User: What chemical problem does this site on the DUF2187 domain-containing protein from Paenibacillus pose for an antibody Fv?

Expert: Its strands expose aromatic and aliphatic side chains among charged ones, beside an acidic loop. A binder has to cover the greasy parts while giving any buried charge a polar partner. Every structure and binding effect discussed here is computed, not measured.

User: These are the starting sequences, numbered sequentially along each chain.

Target: MYIFKGDVVRTRSGETGEITATWGVARAHAELRQDSDGRAVPIFQTEIVEVIRRGEPAKSKGRRHKA

Starting Fv: VH: QVQLVQSGAEVKKPGSSVKVSCKASGYNFNSATIHWVRQAPGQGLEWMGWIYPEIGKPQYNEKFKGRVTITADKSTSTAYMELSSLRSEDTAVYYCARFGTRDDYWGQGTTVTVSS VL: DIQMTQSPSSLSASVGDRVTITCKASQNIKKYLAWYQQKPGKAPKSLISSANKLQSGVPSRFSGSGSGTDFTLTISSLQPEDFATYFCQQFVNYPYTFGQGTKVEIK

Computed backbone of the complex, before any changes:
């Protein structure tokens, strides 16, 4: 599962929100702006169980989304 | 019941360091951020930074970069804020806070006095 | 840094009055703004998050409105326990800056 800035996701705890940043070399992280309180918190990308909506529009040619 | 209990008041000399503790109870310490906020006498509030104990990655107000260290000890459910190279303008009440979805919790405050 | 400017710096009001406090951000913070109440010698208490989301246990006479750069805290009928200093804070970009505060005094 690939995670990009702008993706709207659901976590294992049931929290949803928008990914505002991604980083990490040894273990992938993201910053999640939580829908519940509007605050940004760091998460491990392994906490994400679903991509609800992509932030980038799907390209019409030569590229595909992966969920 | 969620509770944040801070260490006691400190009197420090310029150039020294102070380390304030914030012991948490009544919630999962690892899965919530702890913020540090200070208030100089008669002044407003100033955000110093935060830590998320599960990841152990702090974020700092750039104003304090190089002087502030925020850490968390998951085994004791305690967060720490250490401020080095103290100056008279660092005299303030220092608060830890946990912000939740519907409830926020604040420590009682720790007065740090830097005599000059 | 995003500057947060509160108006007025202080006010005097009577019990039962409608009180309005404003907070202006130096740039767009969407709705990522919180309001706090602080009494002398006490830690701040959260009243409102995300501009208009009332926190648990906070009386319904408190309300928040606004988005972008202009925000308002309203106390619909001031009570004796509401005499305090009120702060706004943005939490969109680091550092998470506070307004300078508004002191509400009894008249």
């Amino acid at each position: 599962m690939y995670i990009f800035k702008g993706d709207v996701v659901r976590t294992r705890s049931g929290e949803t929100g928008e990914i505002t940043a991604t980083w990490g070399v040894a273990r992938a992280h993201a910053e999640l702006r939580q829908d519940s309180d509007g605050r940004a918190v760091p998460i491990f990308q392994t906490e994400i169980v679903e991509v609800i909506r992509r932030g980038e529009p799907a390209k019409s040619k030569g590229r595909r989304h992966k969920a | 019941q969620v509770q944040l209990v801070q260490s006691g008041a400190e009197v420090k000399k310029p150039g020294s360091s102070v380390k304030v503790s914030c012991k948490a109870s009544g919630y999962n310490f690892n899965s919530a951020t702890i913020h540090w906020v200070r208030q100089a006498p008669g002044q407003g509030l100033e955000w110093m930074g935060w830590i998320y104990p599960e990841i152990g990655k702090p974020q700092y107000n750039e104003k304090f970069k190089g002087r502030v260290t925020i850490t968390a000890d998951k085994s004791t459910s305690t967060a720490y804020m250490e401020l080095s190279s103290l100056r008279s303008e660092d005299t303030a009440v220092y608060y830890c806070a946990r912000f939740g979805t519907r409830d926020d919790y604040w420590g009682q405050g720790t007065t740090v006095t830097v005599s000059s | 840094d995003i500057q947060m400017t509160q108006s007025p710096s202080s006010l005097s009001a009577s019990v039962g009055d409608r009180v309005t406090i404003t907070c202006k951000a130096s740039q767009n913070i969407k709705k990522y703004l919180a309001w706090y109440q602080q009494k002398p010698g006490k830690a701040p208490k959260s009243l409102i998050s995300s501009a208009n989301k009332l926190q648990s246990g906070v009386p319904s006479r408190f309300s928040g409105s606004g988005s972008g750069t202009d925000f308002t805290l309203t106390i619909s009928s001031l009570q004796p326990e509401d005499f305090a200093t009120y702060f706004c804070q943005q939490f969109v970009n680091y550092p998470y800056t506070f307004g300078q505060g508004t002191k509400v005094e009894i008249k």

With that design as the reference, what do light-chain Phe91→Tyr and Val92→Asp do in CDR-L3?

Expert: The variant ranks about the same, so the reference stays. Both positions keep their backbone hydrogen bonds to target Arg33. Tyr91 adds a hydrogen bond to the backbone of target Asp37, and Asp92 forms a salt bridge with Arg33. These bonds may only repay the cost of taking polar groups out of water.

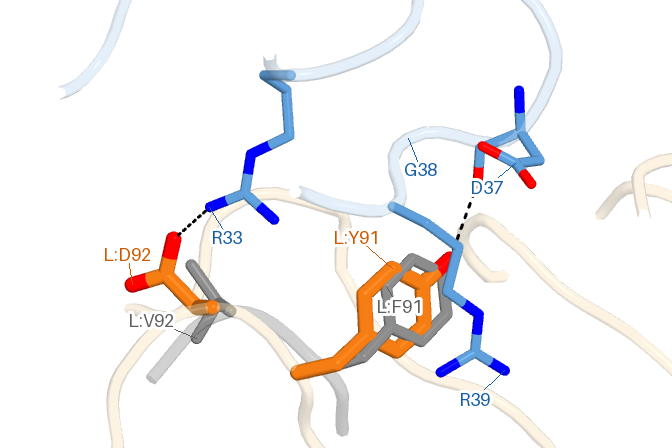
Light-chain Phe91→Tyr and Val92→Asp near target Arg33, Asp37, Gly38 and Arg39, with old side chains gray, new ones orange and target residues blue. Each close-up shows one of several predicted models, with close polar atoms joined by dashes; a bond that most other predictions lack is treated as absent in the text.

User: What about heavy-chain Tyr52→Ile, in CDR-H2?

Expert: It ranks far worse. Tyr52 rests against target Pro42, and with isoleucine the complex cannot be placed reliably. Proline sits well on a flat aromatic face, which a branched side chain probably cannot imitate.

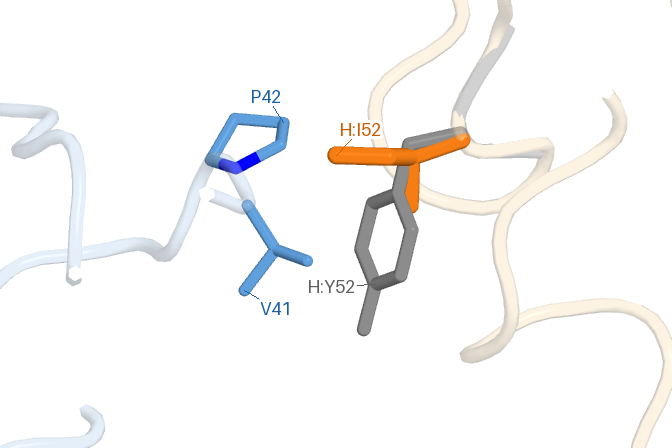
Heavy-chain Tyr52→Ile, overlaid on the earlier pose, with target Val41 and Pro42.

User: And heavy-chain Gly100→Asn in CDR-H3, with light-chain Tyr32→Glu in CDR-L1?

Expert: The pair comes out far behind in the prediction, with no dependable binding geometry. In the reference, Gly100 grazes target Asp37 and Tyr32 covers target Arg33 and Gly38. Asparagine may crowd the loop, or glutamate may be a poor substitute for the ring despite the nearby arginine.

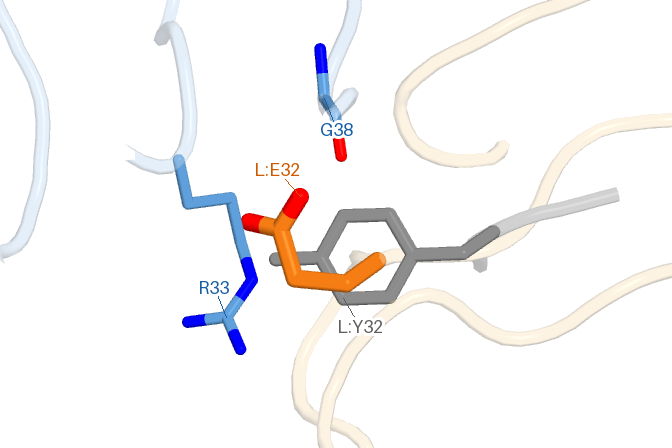
Light-chain Tyr32→Glu with target Arg33 and Gly38.

User: How does heavy-chain Tyr52→Asp fare alongside light-chain Tyr32→Phe?

Expert: This variant ranks far worse, and its placement is uncertain. Aspartate replaces the ring against target Pro42 with a small charge, while phenylalanine removes only a hydroxyl beside target Arg33 and Gly38. The earlier isoleucine result makes heavy-chain position 52 the likelier cause.

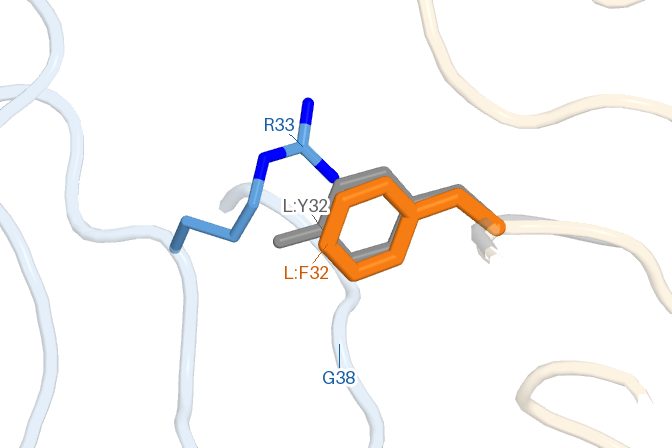
Light-chain Tyr32→Phe, overlaid on the earlier pose, with target Arg33 and Gly38.

User: Suppose light-chain Tyr32→Phe comes with heavy-chain Ile55→Arg, in CDR-H2.

Expert: That is predicted to impair binding greatly, and no trustworthy pose emerges. Ile55 lies against target His29, Pro42 and Phe44, a largely nonpolar patch that may not accommodate a long, charged side chain. The light-chain hydroxyl could matter too, since the edits are not separated.

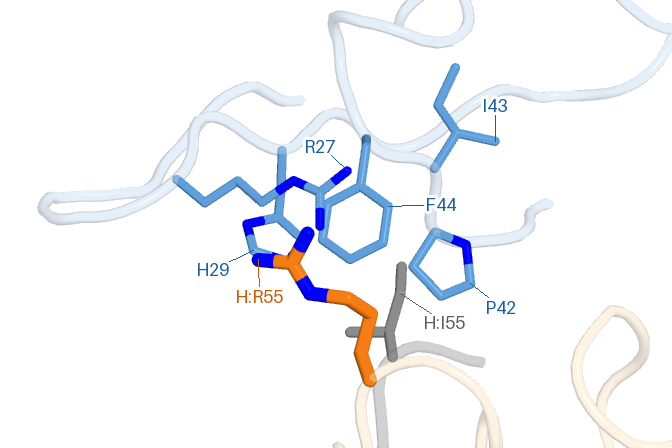
Heavy-chain Ile55→Arg, overlaid on the earlier pose, with target His29, Pro42 and Phe44.

User: What happens with heavy-chain Phe99→Leu and Thr101→Arg, both in CDR-H3?

Expert: The ranking is essentially unchanged, and neither edit is kept. Leucine touches target Arg39 as phenylalanine does, so this contact seems not to require a ring. Position 101 exchanges a contact with target Ser36 for a backbone hydrogen bond to target Asp37.

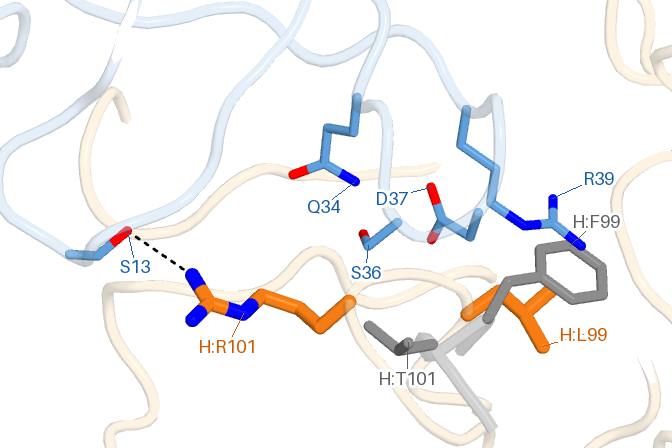
Heavy-chain Phe99→Leu and Thr101→Arg with target Ser36, Asp37 and Arg39.

User: And light-chain Tyr32→His with Tyr96→Trp, in CDR-L1 and CDR-L3?

Expert: They come out far behind, without a reliable pose. Histidine offers a smaller, more polar ring to target Arg33 and Gly38. Tyr96 only brushes target Ala40, but tryptophan could be too bulky there. Every replacement of light-chain Tyr32 so far accompanies a large loss, though always with a second edit.

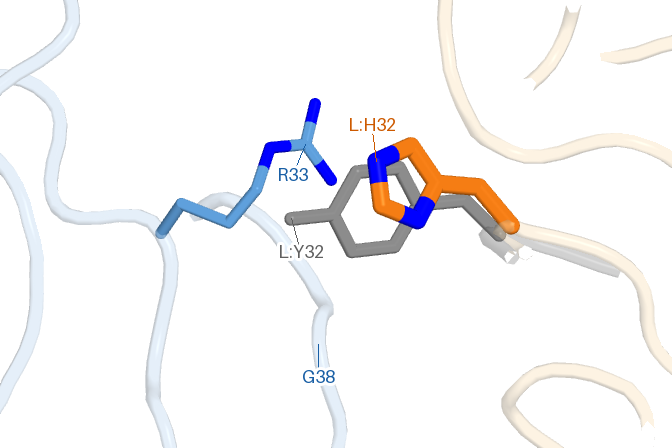
Light-chain Tyr32→His, overlaid on the earlier pose, with target Arg33 and Gly38.

User: What does heavy-chain Thr101→Arg do together with light-chain Ser50→Arg, in CDR-L2?

Expert: This variant ranks better and becomes the reference. Heavy-chain Arg101 now reaches target Asp37 as well as Ser36. Light-chain Arg50 lies along target Asp37 and Gly38, replacing the serine's hydrogen bond to the Asp37 backbone. Light-chain Tyr36 loses its hydrogen bond to target Arg39. Long, positive side chains plausibly suit this acidic loop, although neither shows a salt bridge.

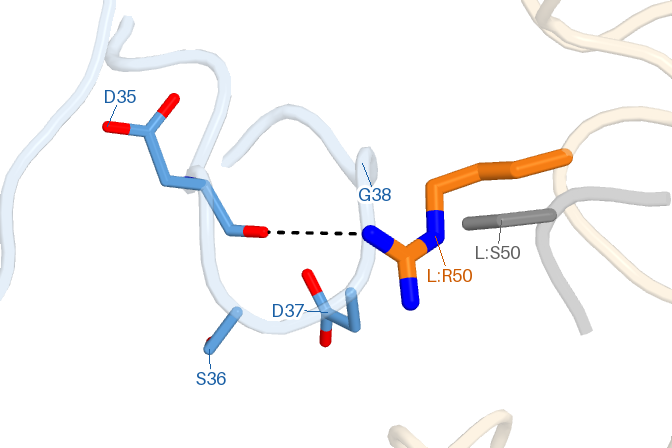
Light-chain Ser50→Arg with target Asp35, Ser36, Asp37 and Gly38.

User: From there, what about heavy-chain Ile55→Glu?

Expert: It is predicted to impair binding. Glutamate keeps the contact with target His29 but loses Pro42 and Phe44. The binder resettles, with heavy-chain Thr33 meeting Pro42, heavy-chain Glu54 meeting Phe44, and heavy-chain Arg101 leaving target Asp37 and bonding to target Ser13. Taken with the arginine variant, this suggests that position 55 prefers a nonpolar side chain.

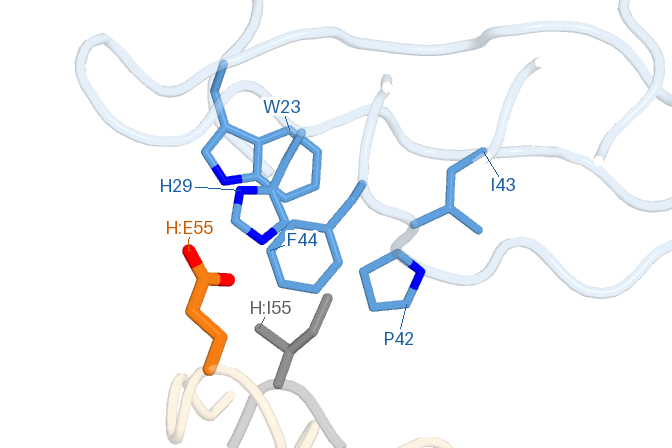
Heavy-chain Ile55→Glu with target His29, Pro42 and Phe44.

User: And heavy-chain Trp50→Ile, in CDR-H2?

Expert: That ranks worse. Tryptophan reaches target Pro42, whereas isoleucine only skims target Ala40. Light-chain Tyr94 trades its hydrogen bond to target Glu31 for one to the Ala40 backbone, and light-chain Tyr36 regains target Arg39. The smaller side chain probably leaves space that these adjustments do not make up for.

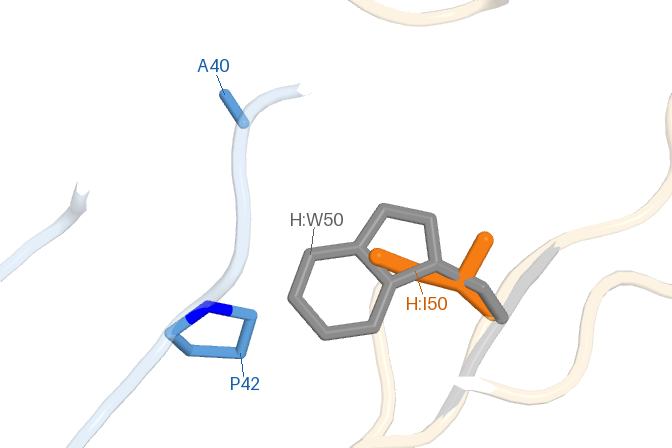
Heavy-chain Trp50→Ile with target Ala40 and Pro42, the old binder overlaid on the new pose.

User: How do light-chain Tyr94→Asn and Tyr96→Trp fare in CDR-L3?

Expert: The prediction puts them far behind and cannot settle on a pose. Asparagine may be too short to reproduce the hydrogen bond from Tyr94 to target Glu31. Tryptophan near target Ala40 also appears in an earlier large loss, so either edit could be responsible.

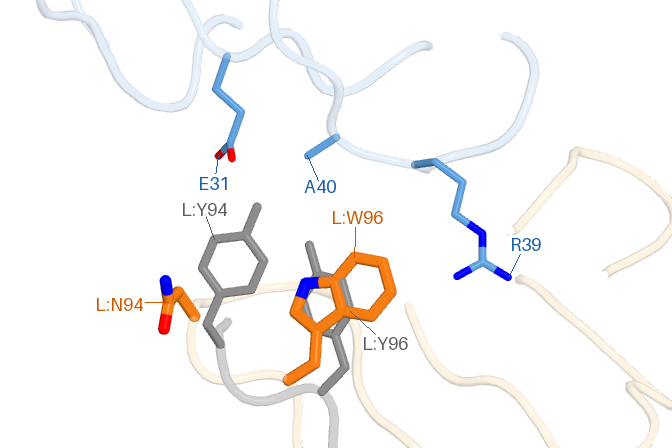
Light-chain Tyr94→Asn and Tyr96→Trp with target Glu31, Arg39 and Ala40.

User: What does heavy-chain Arg101→Asn do?

Expert: It ranks about level, and arginine stays. Asparagine makes only glancing contact with target Ser36 and Asp37, where arginine lies close. Since that costs little, light-chain Arg50 probably supplies more of the earlier gain.

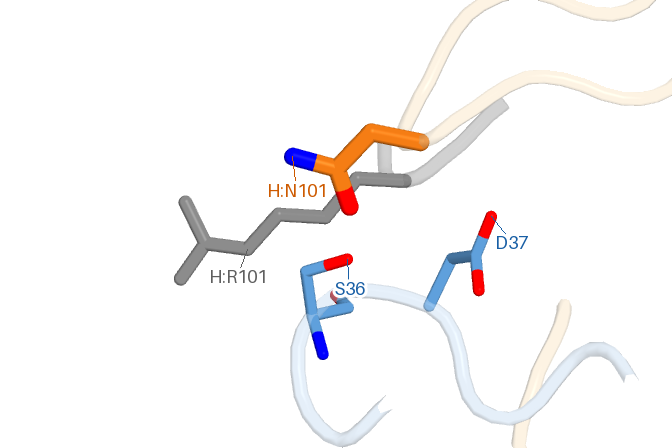
Heavy-chain Arg101→Asn with target Ser36 and Asp37.

User: What about heavy-chain Thr33→Tyr, in CDR-H1?

Expert: It comes out far ahead and is the new reference. Threonine hardly reaches target Val41, while tyrosine spreads across target Trp23, Glu31, Val41 and Pro42 and hydrogen-bonds to Glu31. A ring tipped with a hydroxyl seems well matched to a greasy surface bordered by a carboxylate.

The binder also repositions. Heavy-chain Tyr52 gains target Trp23 and His29, with a hydrogen bond to the latter. Heavy-chain Trp50 and Ile55 release target Pro42, and Ile55 also leaves target Phe44.

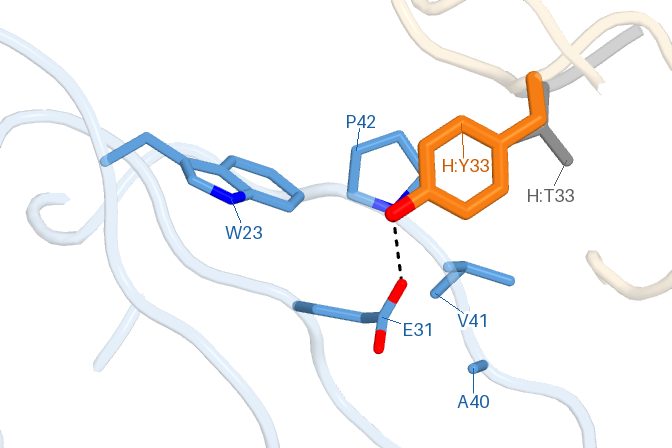
Heavy-chain Thr33→Tyr with target Trp23, Glu31, Val41 and Pro42, the old binder overlaid on the new pose.

User: And heavy-chain Tyr52→Glu with Gly100→Asp?

Expert: The variant ranks far worse, and its docking is unreliable. Glutamate removes the ring that meets target Trp23, His29 and Pro42. Gly100 sits at the edge of contact with target Gln34, Asp37, Arg39 and Val41, so aspartate may crowd them or repel Asp37.

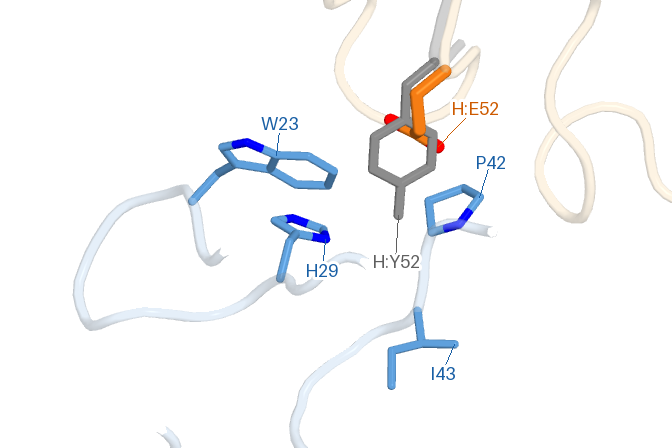
Heavy-chain Tyr52→Glu, overlaid on the earlier pose, with target Trp23, His29 and Pro42.

User: What if heavy-chain Tyr52→Glu is paired with Lys57→Phe, also in CDR-H2?

Expert: That comes out behind. Glu52 still touches target Trp23 and Pro42, but both it and heavy-chain Ile55 lose target His29. Phe57 meets Trp23 just as lysine does. The milder loss hints that heavy-chain Asp100 adds to the damage in the previous variant, unless phenylalanine compensates here.

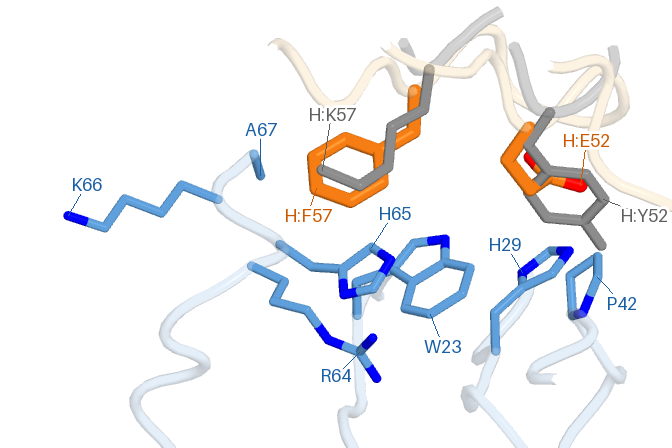
Heavy-chain Tyr52→Glu and Lys57→Phe with target Trp23, His29 and Pro42.

User: How about heavy-chain Ala32→Leu in CDR-H1, with light-chain Tyr94→Trp?

Expert: Together they are predicted to impair binding severely. Leucine gains target Val41, where alanine only brushes Pro42. Tryptophan, however, loses the hydrogen bond to target Glu31 and finds no consistent contact. Heavy-chain Ile55 and Lys57 also part from target His29 and Trp23, respectively. The missing hydroxyl is a plausible cause, but so is added bulk at either position.

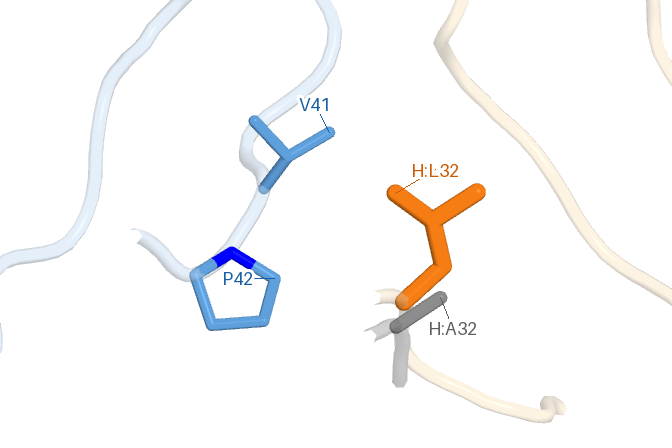
Heavy-chain Ala32→Leu with target Val41 and Pro42.

User: What do heavy-chain Phe99→Trp and light-chain Phe91→His do?

Expert: They are predicted to improve binding, and both are carried forward. Heavy-chain Trp99 keeps the contact with target Arg39, perhaps offering its positive charge a broader aromatic face. Light-chain His91 gives up Arg39 and the backbone bond to target Arg33, but stays against target Gly38 and hydrogen-bonds to its backbone.

Light-chain Arg50 gains target Asp35, and light-chain Tyr94 presses closer to target Glu31. The gain comes despite heavy-chain Tyr52 losing its hydrogen bond to target His29 and light-chain Lys30 approaching the similarly charged Arg33. Neither edit can be credited alone.

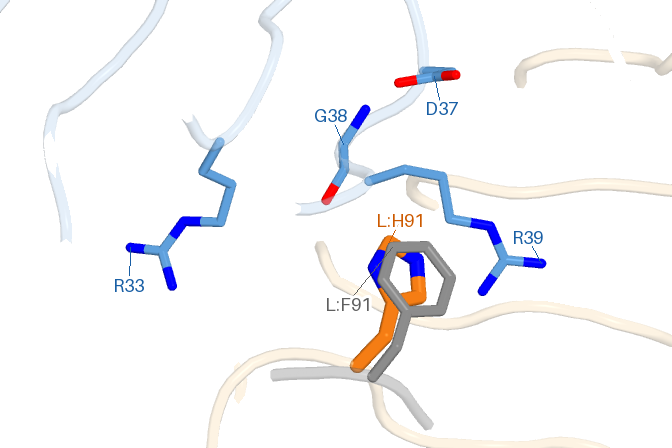
Light-chain Phe91→His with target Arg33, Asp37, Gly38 and Arg39.

User: And heavy-chain Tyr52→Val with Lys57→Phe?

Expert: This ranks worse, so the reference stands. Valine retains target Pro42 but loses Trp23 and His29, while Phe57 again simply preserves the Trp23 contact. Light-chain Arg50 also loses target Asp35 and a backbone bond with Asp37. The missing ring is the likely cause, consistent with every other replacement at heavy-chain position 52.

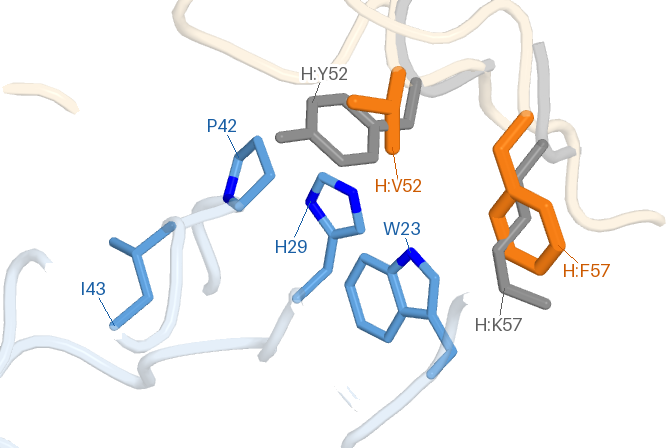
Heavy-chain Tyr52→Val and Lys57→Phe with target Trp23, His29 and Pro42.

User: Which design is best overall?

Expert: The one carrying heavy-chain Thr33→Tyr, Phe99→Trp and Thr101→Arg with light-chain Ser50→Arg and Phe91→His. It ranks far better than the start, and its interface is predicted with confidence.

Final Fv: VH: QVQLVQSGAEVKKPGSSVKVSCKASGYNFNSAYIHWVRQAPGQGLEWMGWIYPEIGKPQYNEKFKGRVTITADKSTSTAYMELSSLRSEDTAVYYCARWGRRDDYWGQGTTVTVSS VL: DIQMTQSPSSLSASVGDRVTITCKASQNIKKYLAWYQQKPGKAPKSLISRANKLQSGVPSRFSGSGSGTDFTLTISSLQPEDFATYFCQQHVNYPYTFGQGTKVEIK

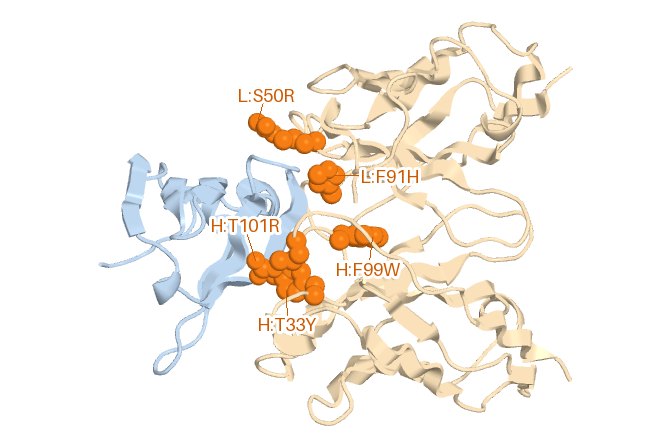
The whole final complex, with the target pale blue, the binder pale orange and side chains that differ from the start as orange spheres.

User: What does this target want from a binder?

Expert: The predictions favor aromatic cover over its strands. Heavy-chain Tyr33 spans target Ala40, Val41 and Pro42 and bonds to Glu31, while heavy-chain Tyr52 covers target Trp23, His29 and Pro42, with nonpolar Ile55 alongside. Light-chain Tyr94 gives Glu31 another hydroxyl, and light-chain Tyr32 covers target Arg33 and Gly38.

In the final model, target Arg39 meets heavy-chain Trp99, forms a salt bridge with heavy-chain Asp104, and hydrogen-bonds to light-chain Tyr36 and Gln89. The acidic loop appears to suit a long, positive side chain at light-chain position 50, with light-chain His91 bonding to the backbone of target Gly38. Heavy-chain position 101, whose arginine ends up beside target Val41 and Pro42, seems more tolerant.

The predictions argue against replacing heavy-chain Tyr52, putting a charge at heavy-chain 55 or, at least in the earlier pose, shrinking heavy-chain Trp50. They also disfavor enlarging heavy-chain Gly100 or altering light-chain Tyr32, Tyr94 or Tyr96, though that evidence comes only from paired edits.